The target is corrinoid adenosyltransferase.

Target sequence: MPRLTRITTRKGDDGSTSLAGGQRIPKDAARIEACGTVDELNSVLGAVRAARPCAVVDAALARVQNDLFYLGCDLCYREDDKNKPLPTIESRHIERLESEQERLLAQLEPLANFVLPGGTPAAAQLHVARTVCRRAERRVVALARGEKIGPHAIPYLNRLGDLLFTLARCENREAGFADELWDSRR

Starting binder sequence: MKGKTLEEMKEFLYEIVMQMPDSMRSQLYHSIPRLNEEKAIKMAETIAEAFPGTEIEKEILKKLQ

The two are predicted to dock like this:
């Protein structure tokens, strides 16, 4: 992990052991939240893969988990602290998400209705991952209001949210599980 | 949609989905290029039903007349 605001444990109090006491108001609080949420997202993607999605979905998520390591490194160093080469999210990572999205969408029926999240265990977890991804994007936007960040983090998370929705559709289709559509007439 | 080309309806749908929350927009946005006329009307109807009493609903109902 890049340098984080270290929670001192000088006293060993409850805030120090949970890292949650009044020590959570350092200047790096938004950065800590953004990085932690990206880590949470990557962990949720690990849970999706443990549910054994189809091969296309698993392969896409393996690549995304690797990208999220790059994103974590990119976000957790302040821009002024980037003195040496380190893994960063680049335009090529975004372009790969966009290309995969287009390829997968070409294989799916166009939607004219909203989808209720669910389906196979992996597809349900993909929808959880999607919502965590949206929260990660909001955390990074909040960070960007007060601090410089690299130019690719927000676009990457934005595209990833779209891809996770599409992957859940692909997973359900491959398993023979029809997506459940919102019933606007109830 | 009387008198509207499919492409004009797709342009309208893009304008409408950009007014929606990101999570809802992302479900439908990527389908718009591949809609036929029937599905474009269905998407407009679905969105109107999701946003009752809003400017979004009013715009759609006007367009579909």

All structures here are computed models, and the binding outcomes are predictions drawn from them, not measurements.

The first design swaps Ser23Asp, Leu35Ile and Ala50Val into the binder and comes out ahead in the prediction, becoming the parent for further swaps. In helix 2, Asp23 forms a salt bridge with target Arg134, where serine had no lasting partner. In helix 3, the larger Val50 keeps target Trp182 and also reaches Phe114. Loop residue 35 only grazes the target either way. Both new contacts plausibly help, but neither is tested alone.

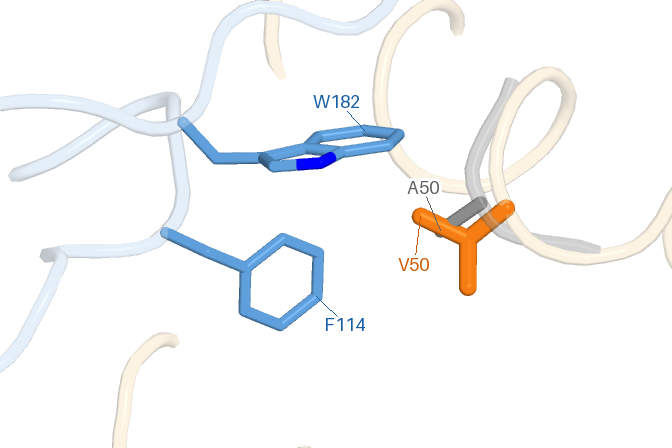
Ala50Val beside target Phe114 and Trp182, with the old side chain gray, the new one orange and target residues blue. These views use one predicted model apiece and draw its polar contacts as dashes; only those that persist from model to model count as bonds in the text.

Met24Leu, Leu28Asn and Thr46Asn together are disfavored by the calculation. Leu24 still rests on target Phe114, and Asn28 gains hydrogen bonds to the target backbone at Leu111 and Asn113. Asn46, however, gives up threonine's packing against target Asn113, Phe114 and Trp182, and binder Lys39 loses its salt bridge to target Glu109. The new bonds may not repay these losses.

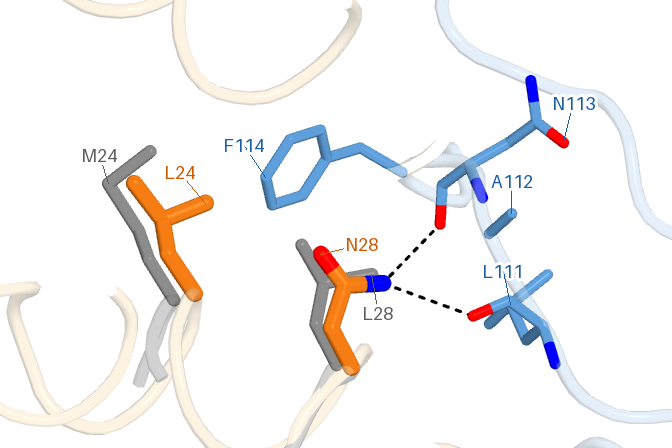
Leu28Asn and Met24Leu along target Leu111 to Phe114.

Combining Met24Leu, Leu28Gly and Arg34Lys is expected to reduce affinity sharply, and the binder cannot be placed reliably. Glycine removes the side chain that lay against target Asn113 and Phe114 and may also loosen helix 2, though its share of the blame is unknown.

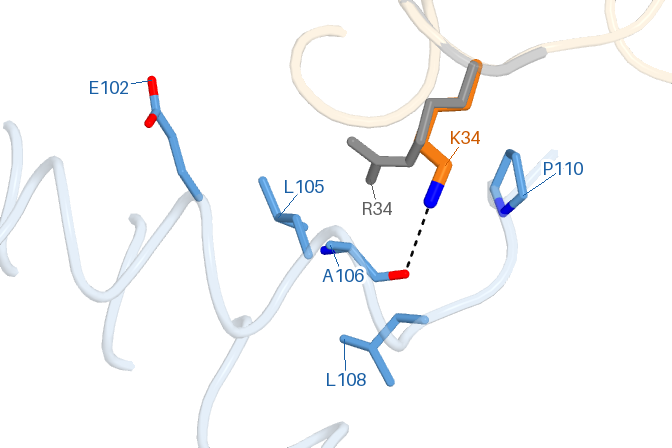
Arg34Lys near target Glu102, Ala106 and Pro110.

With Met20Gln, Gln27Arg and Glu49His, the design falls far behind in the prediction and yields no trustworthy complex. The parent's Gln27 lies against target Phe114 and Phe165 while hydrogen bonding to the Val115 backbone, a niche that may not suit a long, charged arginine. The other swaps put contacts with target Phe114 and Ser184 at risk.

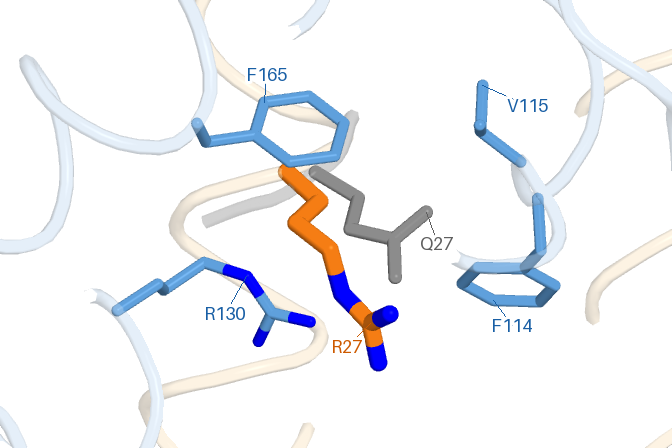
Gln27Arg among target Phe114, Val115, Arg130 and Phe165.

Asp23Ser, Ser26Ala and Lys42Ile come out behind in the prediction. Target Arg134 loses both its salt bridge from binder Asp23 and its hydrogen bond from binder Ser26, while Ile42 touches target Ala112 as lysine did. Leaving the arginine without these polar partners is the likeliest cost.

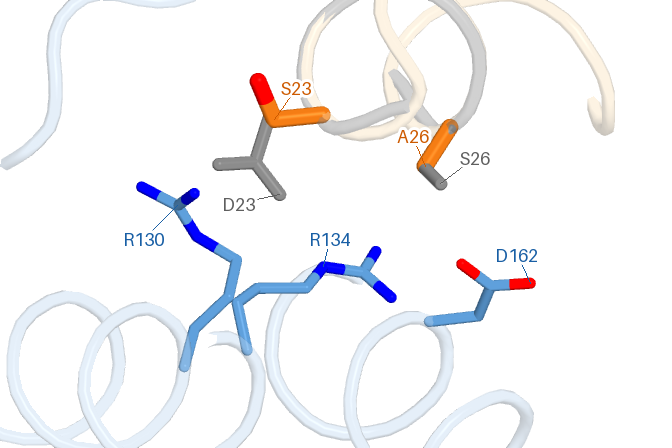
Ser26Ala and Asp23Ser facing target Arg130, Arg134 and Asp162.

The design carrying Gln27Leu, Leu28Phe and Glu49Arg is strongly disfavored by the calculation. Leu27 still meets both target phenylalanines but cannot hydrogen bond to the Val115 backbone, and Arg49 loses glutamate's bond to target Ser184. Phe28 adds contact with target Ala112, which apparently does not compensate.

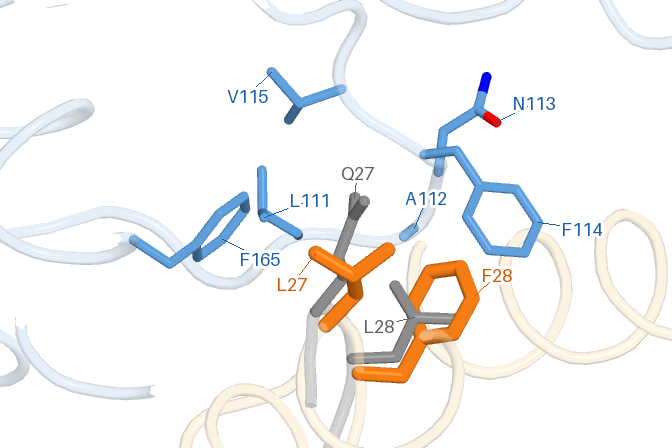
Gln27Leu and Leu28Phe with target Leu111 to Val115 and Phe165.

Swapping in Ser31Pro, Lys39Glu and Met43Gln is expected to cut affinity greatly, and no dependable binding mode emerges. Proline lacks the hydroxyl that serine can offer the target's Leu111 backbone, and it may distort helix 2. Glu39 would put a negative charge beside target Glu109, lysine's former partner.

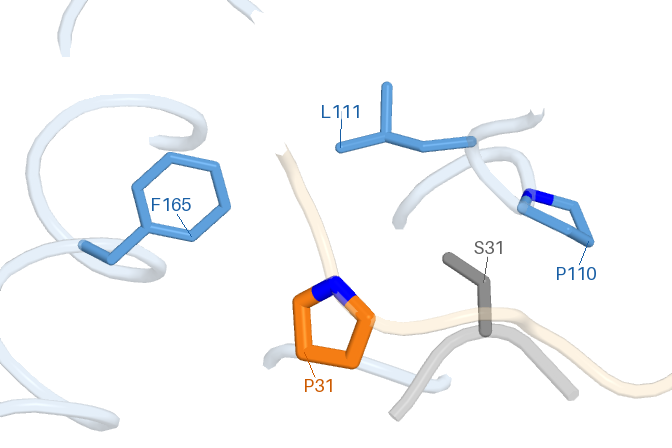
Ser31Pro, overlaid on the parent's pose, near target Pro110, Leu111 and Phe165.

Gln27Tyr, Leu28Tyr and Met43Leu leave the design far behind the parent in the prediction. Tyr27 hydrogen bonds to target Arg130 and Arg134 but abandons Phe114 and the Val115 backbone, and binder Asp23 loses its salt bridge. Tyr28 adds a bond to the target's Asn113 backbone. The bulky rings seem to displace better interactions than they create.

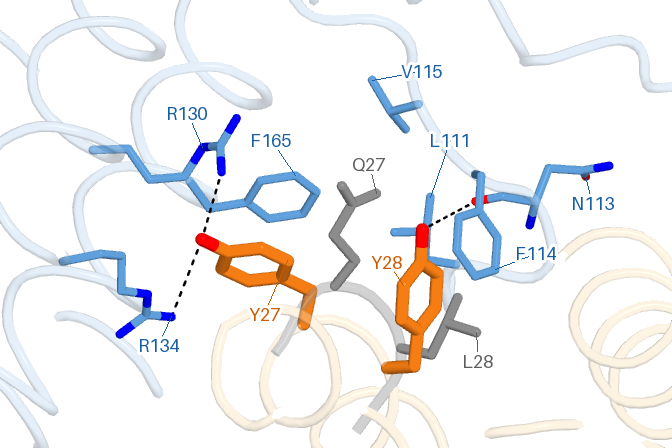
Gln27Tyr and Leu28Tyr among target Asn113, Phe114, Arg130, Arg134 and Phe165.

Thr46Val alone is heavily disfavored by the calculation, which finds no convincing placement for the binder. Valine has nearly threonine's shape, with a methyl in place of the hydroxyl. This suggests that the hydrogen bond from this helix 3 position to the target's Ala112 backbone is an important anchor.

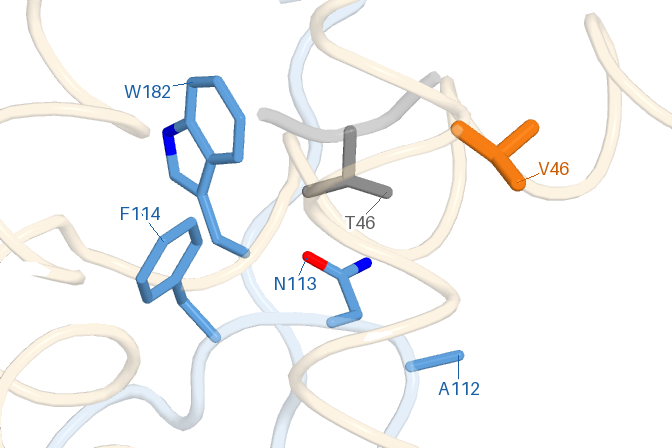
Thr46Val, overlaid on the parent's pose, beside target Ala112, Asn113, Phe114 and Trp182.

For Met20Phe, Ser31Tyr and Met43Ile, the expected result is a large drop in affinity, with the binder's position left uncertain. The small Ser31 sits against target Pro110 and Leu111, where a tyrosine ring may not fit. The other swaps could disturb packing on target Phe114 and Ala112.

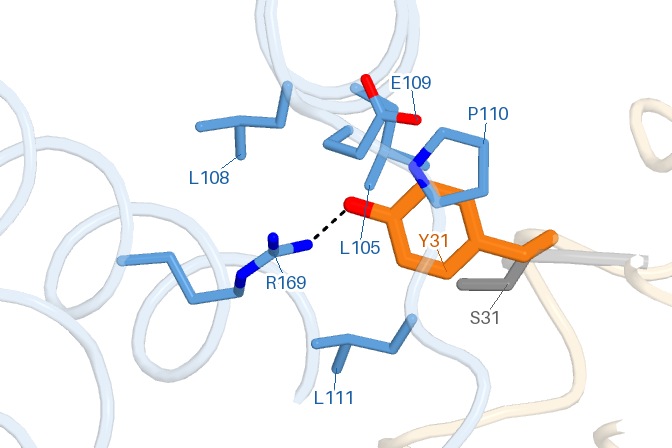
Ser31Tyr near target Leu105, Pro110, Leu111 and Arg169.

Pro33Lys alone is expected to enhance affinity, and it is carried forward. Proline in this binder loop made no persistent contact, whereas lysine forms a salt bridge with target Glu102. Neighboring binder Arg34 now pairs with that glutamate too, so both the added charge and a more flexible loop may contribute.

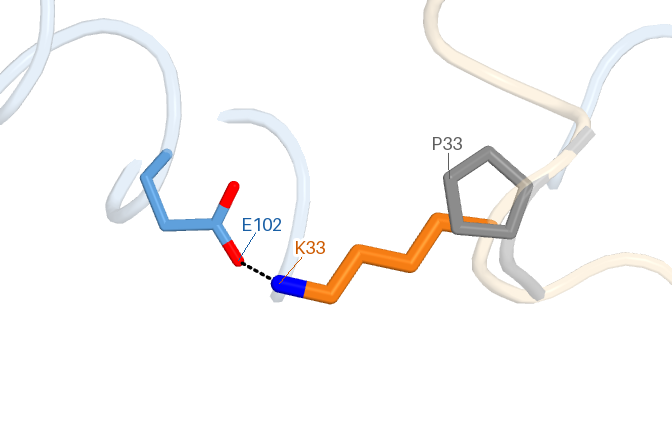
Pro33Lys beside target Glu102.

Gln27Asp, Ser31Asn and Glu45Lys come out far behind the new parent in the prediction. Positions 27 and 31 keep their partners and position 45 still has none, so their own contacts do not explain the result. Elsewhere, binder Ile35 leaves target Pro110 and binder Lys39 loses its bridge to target Glu109, hinting at a shifted fit.

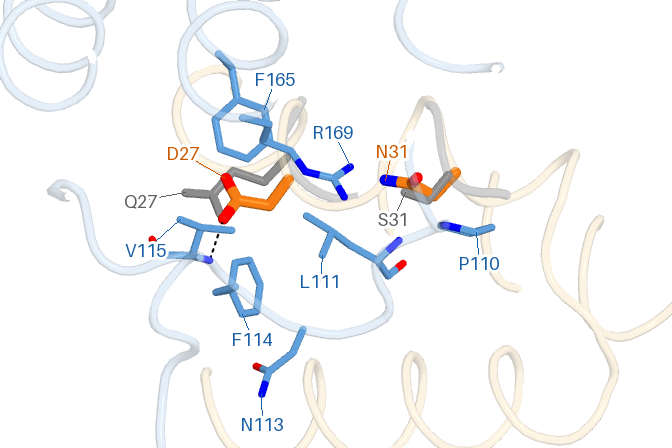
Gln27Asp and Ser31Asn with target Pro110, Leu111, Phe114, Val115 and Phe165.

Met20Leu, Ile56Leu and Glu59Lys are favored by the calculation, and all three pass into the parent. Loop residue Leu20 only brushes target Phe114, which methionine packed against, and the two helix 4 positions make no stable target contact before or after. The contacts offer no explanation for the gain.

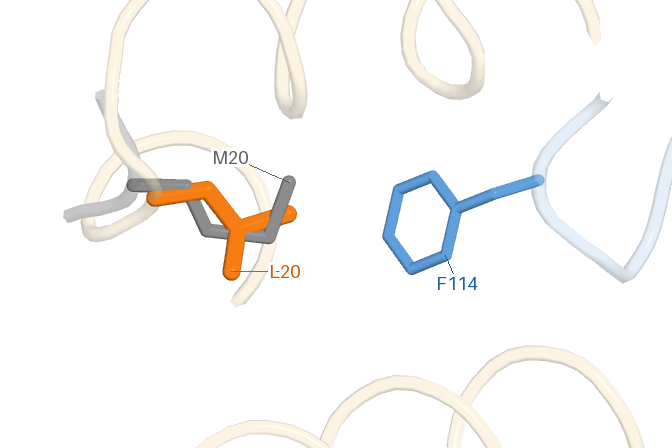
Met20Leu beside target Phe114.

Together, Leu20Ser, His30Thr and Arg34Thr are expected to weaken binding greatly. Thr30 stays against target Leu105 and Asp162 but lacks histidine's hydrogen bond to the aspartate. Thr34 gives up the salt bridge to target Glu102, and binder Asp23 loses its bridge to target Arg134. The threonines are probably too short to maintain the polar links.

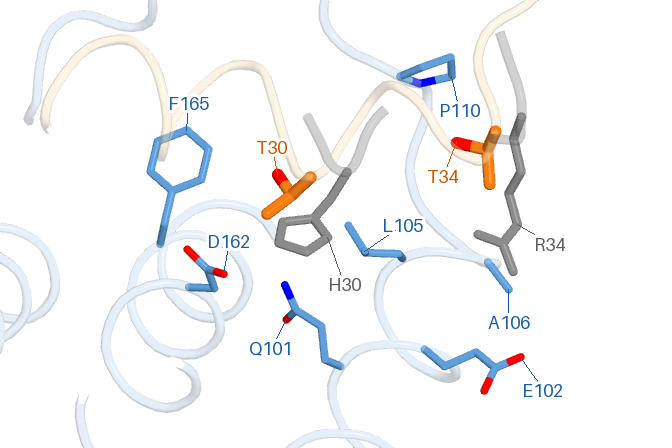
His30Thr and Arg34Thr near target Glu102, Leu105, Pro110 and Asp162.

Given Ile35Leu, Lys39Tyr and Lys58Glu, the calculation strongly disfavors the design and settles on no clear arrangement. The parent's Lys39, in helix 3, pairs with target Glu109 and hydrogen bonds to the Pro110 backbone. Neutral tyrosine cannot form that salt bridge, making it a plausible cause.

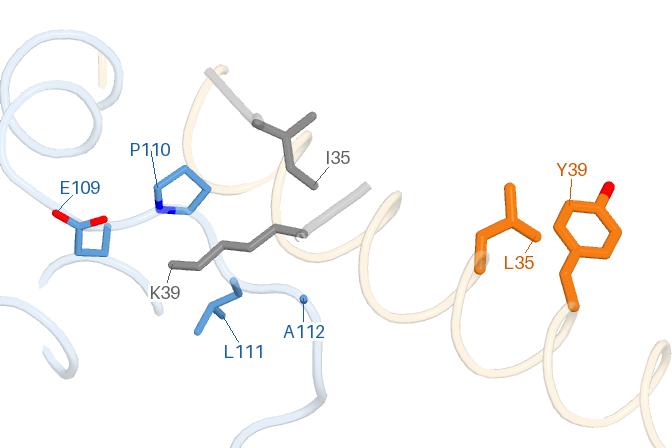
Lys39Tyr and Ile35Leu, overlaid on the parent's pose, along target Glu109 to Ala112.

A design with Leu20Ile, Lys33Ala and Met43Arg trails far behind in the prediction, without a credible docked structure. Ala33 removes a salt bridge to target Glu102, and Arg43 brings a charge to where methionine lay against target Ala112. Either could be costly.

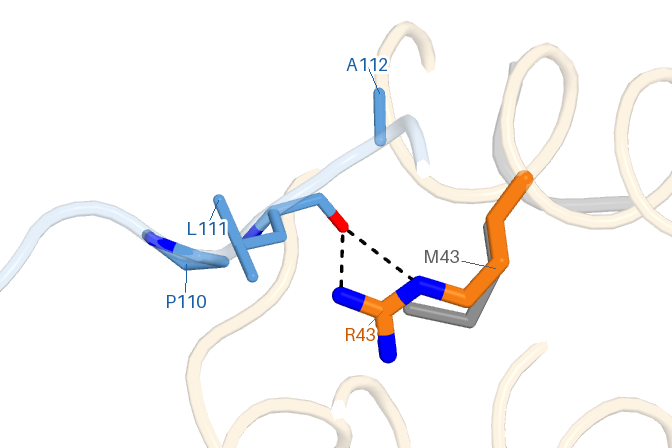
Met43Arg near target Pro110, Leu111 and Ala112.

Lys39Arg by itself is expected to reduce affinity steeply, again leaving the binding mode unresolved. The positive charge is retained, so charge alone appears insufficient. Lysine's slim tip may fit between target Glu109 and the Pro110 backbone in a way that arginine's broad, flat group cannot.

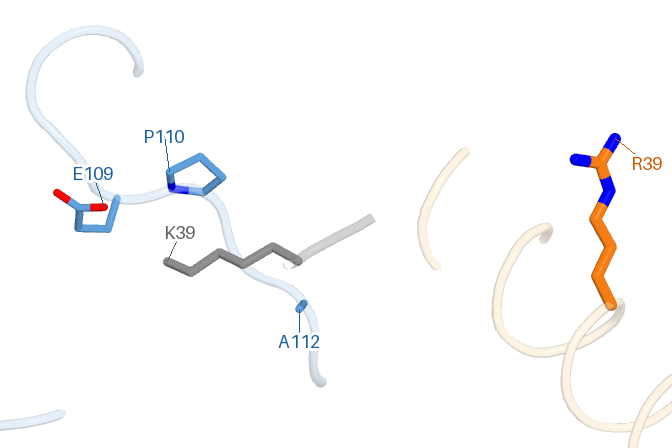
Lys39Arg, overlaid on the parent's pose, beside target Glu109, Pro110 and Ala112.

Gln27Tyr, Leu28Ala and Ser31Pro are disfavored by a wide margin in the calculation, and the modeled complex is unreliable. All three alter the face of helix 2 that meets target Pro110 to Val115, probably sacrificing backbone hydrogen bonds along with leucine's packing.

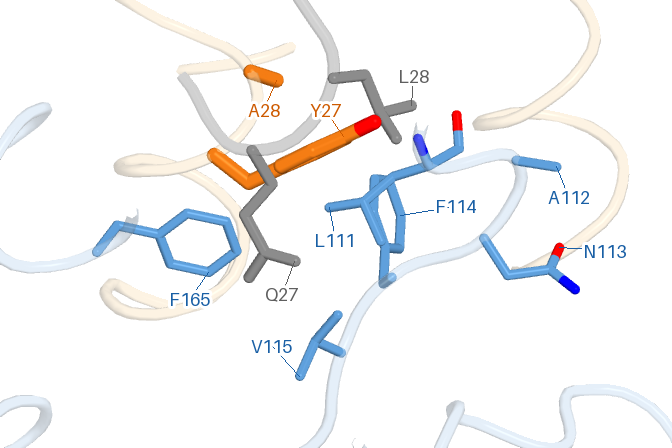
Gln27Tyr and Leu28Ala with target Leu111 to Val115 and Phe165.

The best design overall carries Met20Leu, Ser23Asp, Pro33Lys, Leu35Ile, Ala50Val, Ile56Leu and Glu59Lys. It comes out far ahead of the start in the prediction, with a confidently modeled interface.

Final binder sequence: MKGKTLEEMKEFLYEIVMQLPDDMRSQLYHSIKRINEEKAIKMAETIAEVFPGTELEKKILKKLQ

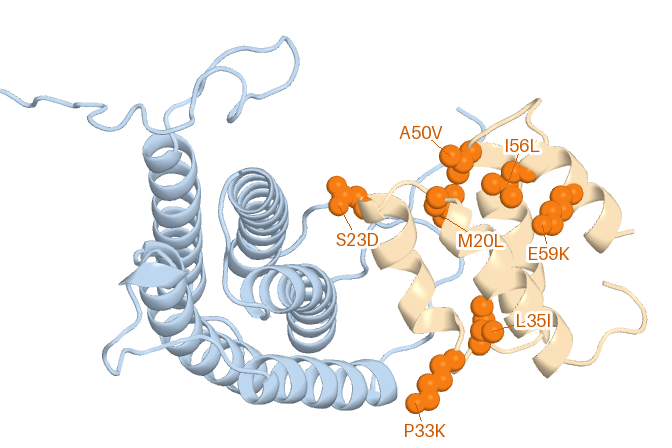
The final complex, with the target pale blue, the binder pale orange and side chains that differ from the start as orange spheres.

Against this target, the predictions favor a binder that hydrogen bonds to the backbone of the target's Pro110 to Val115 loop, here through Gln27, Ser31, Lys39 and Thr46. Single swaps support lysine at 39 and threonine at 46, while the case for glutamine at 27 and a small serine at 31 rests on combined swaps. Nonpolar binder residues Met24, Leu28, Met43 and Val50 cover target Ala112, Phe114 and Trp182.

Around this core, the favored designs offer Asp23 and Ser26 to target Arg134, His30 to target Asp162, Lys33 and Arg34 to target Glu102, and Glu49 to target Ser184 and Arg185. The predictions disfavor designs that strip these polar partners or put aromatic rings, glycine or proline in the places tried among binder positions 27, 28 and 31. Even conservative swaps fare badly at the anchors 39 and 46.